Tuning an antibody Fv against a Nocardia DUF2867 protein

The starting design is an antibody Fv whose heavy chain (HC) and light chain (LC) both grip a loop near the N-terminus of the target, a DUF2867 domain-containing protein from Nocardia. Nothing was measured in a lab: every structure and outcome here is a computed prediction.

Target sequence: MPTYELVEIPERAALARSSGTDWDYIDSYEIALPPGAPIDPRKWTRKIFFGNPFPDRECDEREHVTADVLAVLDFVVSVLVDDGTVTITSLVKYRNRWGRRYFAVVRPFHRRLVPWMLARAARSFAR

Starting design: VH: EVQLLESGGGLVQPGGSLRLSCAASGFTFSSYRMSWVRQAPGKGLEWVSSIYRVTGSTYYADSVKGRFTISRDNSKNTLYLQMNSLRAEDTAVYYCAREPRRRPRSPDDEPVWGQGTTVTVSS VL: QAVLTQPASLSASPGASASLTCTLRSGISVRLFSVYWYQQKPGSPPQYLLRYFSDELKQQGSGVPSRFSGSKDASANAGILLISGLQSEDEADYYCMIQDRGALVFGGGTKLTVL

The two are predicted to dock like this:
């Protein structure tokens, strides 16, 4: 079973780091890149999310950034394939107190679901 | 126990070359990013170069770019710094460093520094 | 281009607390970086003290007393090293560091004097 870890945002997640100036919530989950797995971050995004559920913002050879603007918050999701690991980073900015309340409810589920989706994607690419 | 031991420092004339070595023990060398950091007499810490474990990516401070080359031999648990076209301002103690990992759970995730080796560049 | 600024010196009395700041140049938030702290005494290599990214992601260095702690001041865009219960052996140079774009970025260092 691939083991994920809660980590600090990777210093080489340059696209995520430049996507905004001040964030209310940041988390990153990291897993080892399985042997033979793709290094294309877009393939990882599609596997993790069962498709491509959010608008593309930016992509380079190592990092794929998607983002959306909701009524009460903005968010960015970064998938970085680098240095033998895959890291998914979520950045959230609350637009108002409703956004803060909404994400307070969502946060416990987000913190369980995102790493589970990352681990499932890793298992799928390992066969 | 984790140890980093630098060697190869010495006195050299401007325009000369030196090769620094750093022998690593007590940890899985190939699993860590490594760096060189220097400190001129009476001055602060200055990053020189870093090398990544998997991609082989190397990074250099502008002050040494084109003159210094970082490399590693994972089979010998050794980090190297080839220093060419040396200048007086390169005079410093050079430290080998194991860079920290992003999950700060155990001593394996801490940065580790060597004792340093002194390079003196003067006529 | 990331730049860390530290005051050149700070003095405090034994038993008091010292708060050492490490200010990140504007343009990027200190919230996005783990701030590392090192202690250096004359004639010795730097010694790792601690790192702080968030309350959930922080680390005390091996053998470092609990009177050393890290935090951030978001309004100042700064990392903070707090040393409580100052002792004479805490007199040293203190450096902060971040990892940025493959580089290590060091502050200029603060000389702490315990009077």
């Amino acid at each position: 079973m691939p083991t994920y870890e809660l980590v600090e945002i990777p210093e080489r997640a340059a696209l995520a780091r430049s996507s905004g100036t001040d964030w209310d919530y940041i988390d990153s989950y990291e897993i080892a890149l399985p042997p033979g797995a793709p290094i294309d971050p877009r393939k990882w995004t599609r596997k993790i999310f069962f498709g491509n559920p959010f608008p593309d913002r930016e992509c380079d050879e190592r990092e794929h950034v998607t983002a959306d603007v909701l009524a009460v918050l903005d968010f960015v999701v970064s998938v970085l394939v680098d240095d033998g690991t895959v890291t998914i980073t979520s950045l959230v900015k609350y637009r108002n107190r409703w956004g803060r309340r909404y994400f307070a409810v969502v946060r416990p589920f987000h913190r369980r679901l995102v790493p589970w989706m990352l681990a499932r994607a890793a298992r799928s690419f390992a066969r | 126990e984790v140890q980093l031991l630098e060697s190869g420092g010495g006195l050299v004339q401007p325009g000369g070359s030196l090769r620094l070595s750093c022998a690593a023990s007590g940890f899985t060398f190939s699993s860590y990013r490594m760096s060189w950091v220097r400190q001129a007499p009476g001055k602060g810490l200055e990053w020189v170069s870093s090398i990544y474990r998997v991609t082989g990516s190397t990074y250099y401070a502008d002050s040494v770019k084109g003159r210094f080359t970082i490399s590693r031999d994972n089979s010998k648990n050794t980090l190297y710094l080839q220093m060419n076209s040396l200048r007086a301002e390169d005079t410093a103690v050079y430290y080998c460093a194991r860079e920290p990992r992003r999950r700060p759970r155990s001593p394996d995730d801490e940065p580790v520094w060597g004792q340093g080796t002194t390079v003196t560049v003067s006529s | 281009q990331a730049v860390l600024t530290q005051p050149a010196s700070l003095s405090a009395s034994p038993g008091a607390s010292a708060s050492l700041t490490c200010t990140l140049r504007s343009g990027i938030s200190v919230r996005l970086f783990s701030v590392y702290w090192y202690q250096q005494k004359p004639g010795s290599p730097p010694q790792y003290l601690l790192r702080y990214f968030s309350d959930e992601l922080k680390q005390q260095g091996s053998g470092v007393p609990s009177r050393f702690s890290g935090s951030k001041d978001a309004s100042a865009n700064a990392g903070i090293l707090l040393i409580s219960g100052l002792q004479s052996e805490d007199e040293a140079d203190y450096y902060c560091m971040i990892q940025d774009r493959g580089a290590l970025v060091f502050g200029g260092g603060t000389k702490l004097t315990v009077l």

Numbering is sequential along each chain. LC L57 and LC F53 cover target L6 through I9, while LC S34 and LC R51 hold target E8. LC L32 rests against target R17 and I26. From CDR-H3, HC R102 and HC R103 form salt bridges with target E30 and E5, respectively, and CDR-H2 meets target E11, R12 and D83. Each mutant is compared with the working design, the best one so far.

LC E56D is predicted to bind more weakly than the start. The glutamate in CDR-L2 forms a salt bridge with target R111 and leans on target L6. Aspartate, one methylene shorter, keeps the bridge but loses L6, which suggests that length matters here as well as charge. The edit is dropped.

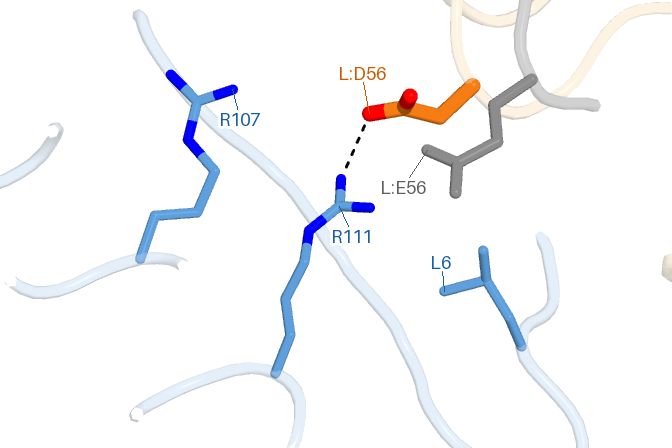
LC E56D near target L6, R107 and R111, with the old side chain gray, the new one orange and target residues blue. Each close-up shows one of several predicted models, with close polar atoms joined by dashes; the text goes by what most predictions agree on, which may be fewer bonds.

With HC Y52I, predicted affinity decreases. This CDR-H2 tyrosine hydrogen-bonds to target E11 and lies against target R12 and D83. Isoleucine makes no lasting contact, probably because it lacks both the ring's reach and its hydroxyl. Tyrosine stays.

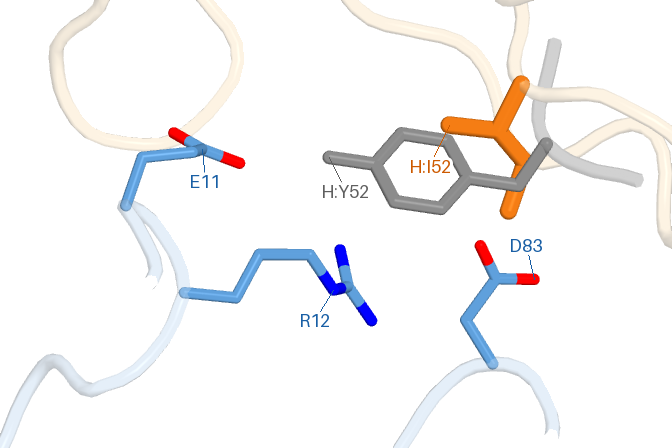
HC Y52I beside target E11, R12 and D83.

The mutant LC L32R is predicted to bind much more weakly. In CDR-L1, the leucine nestles against target R17 and I26 while its backbone hydrogen-bonds to R17. The mutant cannot be placed reliably, so its contacts are unknown, but a positive charge would plausibly suit neither the target arginine nor the nonpolar isoleucine. Leucine is retained.

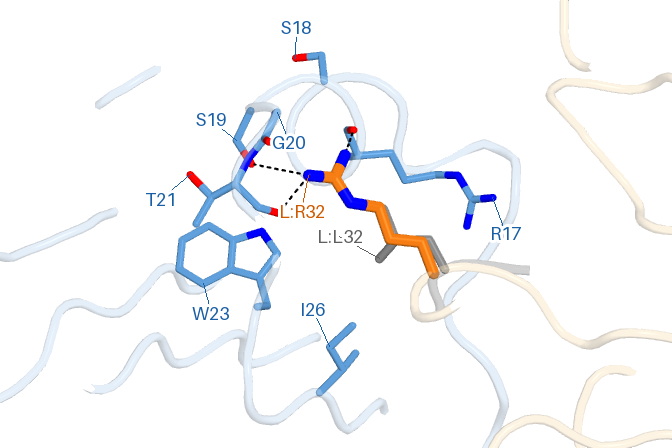
LC L32R with target R17 through T21, W23 and I26.

For LC L57D, predicted affinity decreases sharply. This CDR-L2 leucine lies along target L6, V7 and E8, and with aspartate no trustworthy binding arrangement emerges. Lost hydrophobic contact is a likely cause, perhaps compounded by repulsion from E8. The start remains the working design.

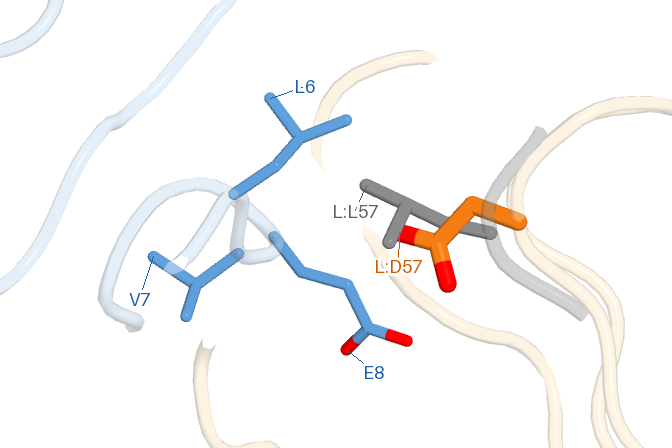
LC L57D laid onto the earlier design's pose, beside target L6, V7 and E8.

LC F33Y is predicted to bind more tightly. The CDR-L1 phenylalanine rests on target R17, whereas tyrosine only grazes it, so the local contact does not explain the gain. Elsewhere, HC T55 gains a backbone hydrogen bond to target D83 and LC S34 settles against target E8, which may reflect a small shift in how the Fv sits. This mutant becomes the working design.

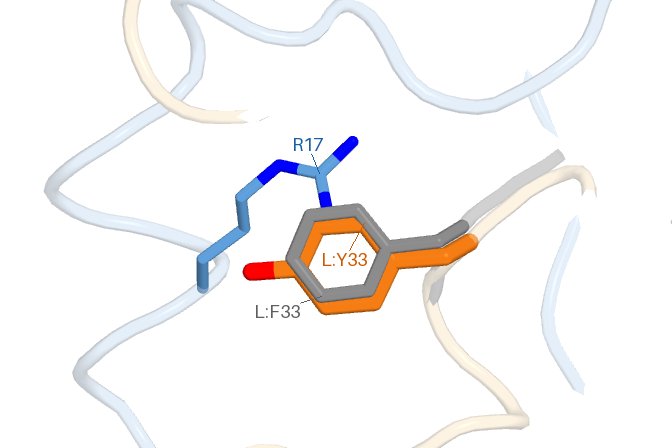
LC F33Y next to target R17.

HC R33P leaves predicted affinity about the same. The CDR-H1 arginine forms a salt bridge with target E11, while proline has no consistent partner. LC R101 picks up contact with target A14, and HC R102 loses some with target E8. The bridge seems dispensable, possibly because HC Y52 and HC R102 also engage E11. The edit is not carried forward.

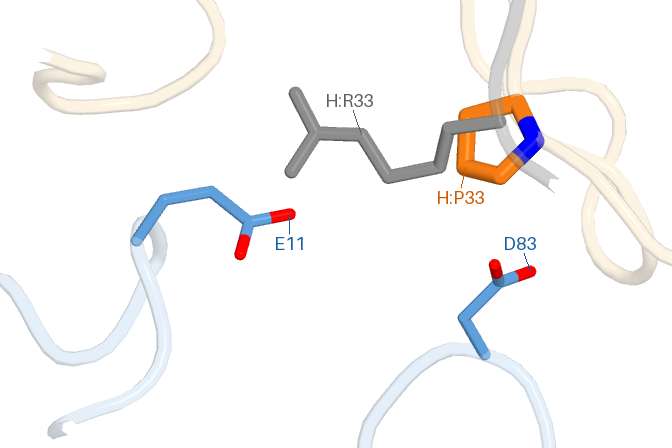
HC R33P with target E11 and D83.

With HC R102W, the Fv is predicted to bind far more weakly. The arginine runs along target V7, E8 and P10, pairs its backbone with that of E8, and forms salt bridges with target E11 and E30. Tryptophan keeps only the P10 contact. CDR-H2 also loses contacts, and a new backbone hydrogen bond from LC G102 to target E11 does not compensate. This acidic patch appears to need a flexible, positive side chain, and arginine stays.

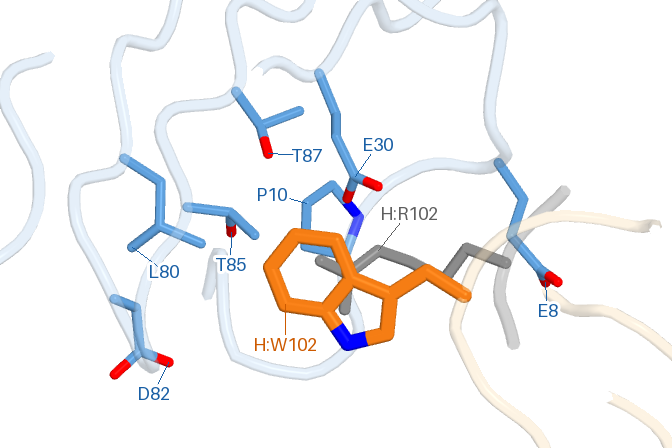
HC R102W among target residues including E8, P10, E30 and D82.

For LC Q99M, predicted affinity increases. In the working design this CDR-L3 glutamine only brushes target E11. Methionine fits more closely against it, and LC R101 gains contact with target A14. A flexible nonpolar side chain may suit the carbon stem of the glutamate. The edit joins LC F33Y in the working design.

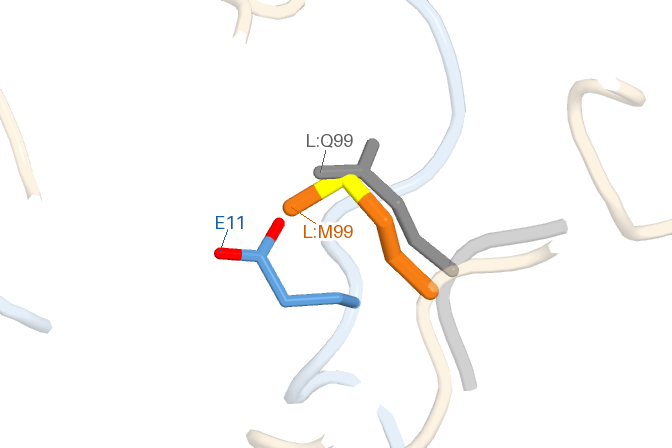
LC Q99M beside target E11.

LC L57R is predicted to bind much more weakly. The leucine's fit along target L6, V7 and E8 gives way to a complex too uncertain to interpret. Arginine could in principle pair with E8, yet both charges fare badly here, pointing to the loss of leucine's hydrophobic fit as the shared cause. The edit is set aside.

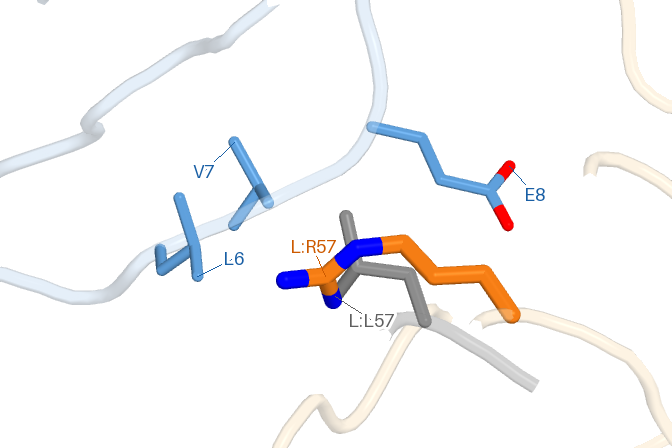
LC L57R alongside target L6, V7 and E8.

The edit LC S34H brings a large decrease in predicted affinity. The small CDR-L1 serine sits snugly against target E8 and hydrogen-bonds to it. With histidine the Fv has no dependable placement, perhaps because the ring crowds a glutamate already surrounded by LC side chains. Serine is kept.

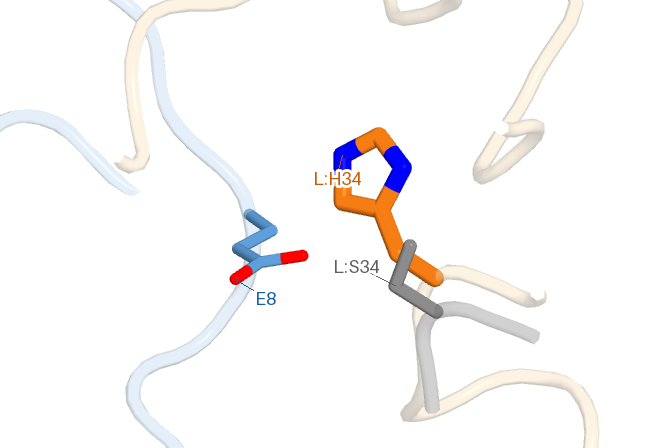
LC S34H next to target E8.

LC Y33F, which restores the starting residue, is predicted to bind more weakly. Here tyrosine rests on target R17 and phenylalanine only skims it, and LC R101 loses target A14. Tyrosine is thus favored in both comparisons, although which ring lies closer to R17 switches, so that contact alone cannot explain the preference. The working design keeps tyrosine.

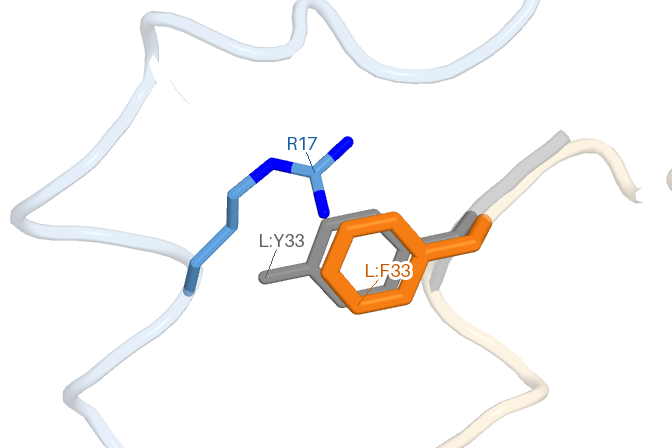
LC Y33F with target R17.

With HC T55D, predicted affinity increases. The CDR-H2 threonine offers only a backbone hydrogen bond to target D83. Aspartate preserves it, lies against D83 and adds a salt bridge to target R12. HC S57 also gains a hydrogen bond to R12, HC Y52 closes onto target E11, and HC R102 bridges to target D82. These gains apparently outweigh placing a negative charge near D83. The edit is carried forward.

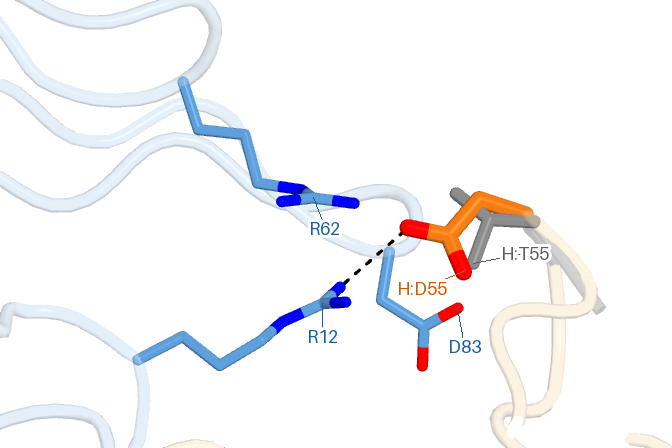
HC T55D with target R12, R62 and D83.

LC L57D, made on this updated working design, is again predicted to bind far more weakly. Leucine still covers target L6, V7 and E8, and the aspartate mutant again cannot be positioned with confidence. Gains elsewhere do not seem to relieve the need for this contact, and leucine stays.

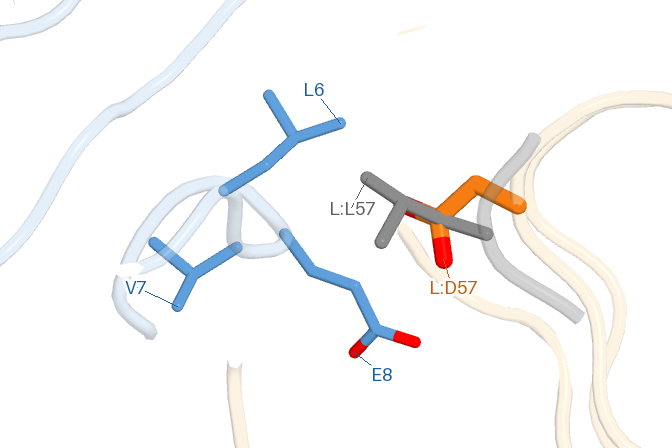
LC L57D overlaid on the earlier design's pose, with target L6, V7 and E8.

For LC R101K, predicted affinity is essentially unchanged. Both residues make the same backbone-to-backbone hydrogen bond from CDR-L3 to target E11, but only arginine touches target A14, so that contact probably contributes little. The working design keeps arginine.

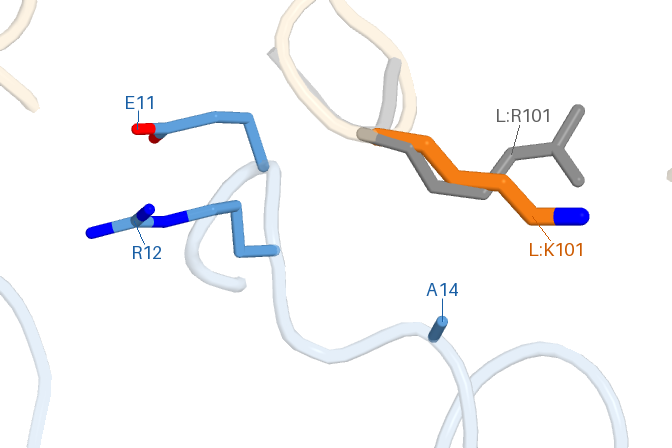
LC R101K near target E11, R12 and A14.

The best design of the series carries LC F33Y, LC Q99M and HC T55D. It is predicted to bind much more tightly than the start, and its interface is modelled with confidence.

Final design: VH: EVQLLESGGGLVQPGGSLRLSCAASGFTFSSYRMSWVRQAPGKGLEWVSSIYRVDGSTYYADSVKGRFTISRDNSKNTLYLQMNSLRAEDTAVYYCAREPRRRPRSPDDEPVWGQGTTVTVSS VL: QAVLTQPASLSASPGASASLTCTLRSGISVRLYSVYWYQQKPGSPPQYLLRYFSDELKQQGSGVPSRFSGSKDASANAGILLISGLQSEDEADYYCMIMDRGALVFGGGTKLTVL

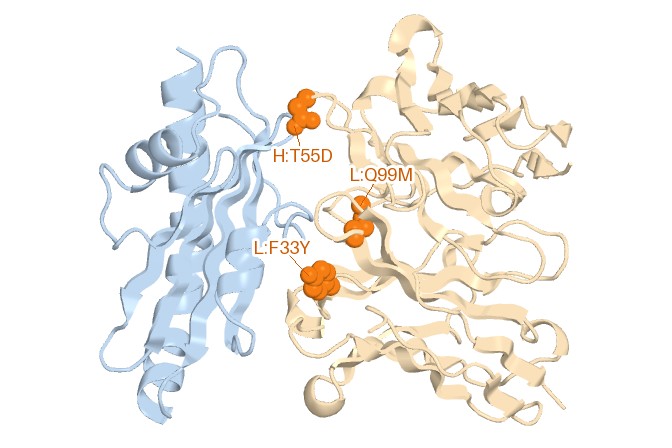
The whole final complex, with the target pale blue, the binder pale orange and side chains that differ from the start as orange spheres.

Against this target, the predictions favor leucine at LC 57 along target L6 to E8, leucine at LC 32 against target R17 and I26, a small hydrogen-bonding residue at LC 34 for target E8, and arginine at HC 102 among target E11, E30 and D82. They also prefer tyrosine at HC 52, aspartate at HC 55 facing target R12, and glutamate's length at LC 56. Tyrosine at LC 33 and methionine at LC 99 help for less certain reasons, and the methionine's contact is not evident in the final complex. HC 33 and LC 101 each tolerate the one edit tried. The changes to avoid most are charge at either leucine, bulk at LC 34 and a large aromatic ring in place of HC R102.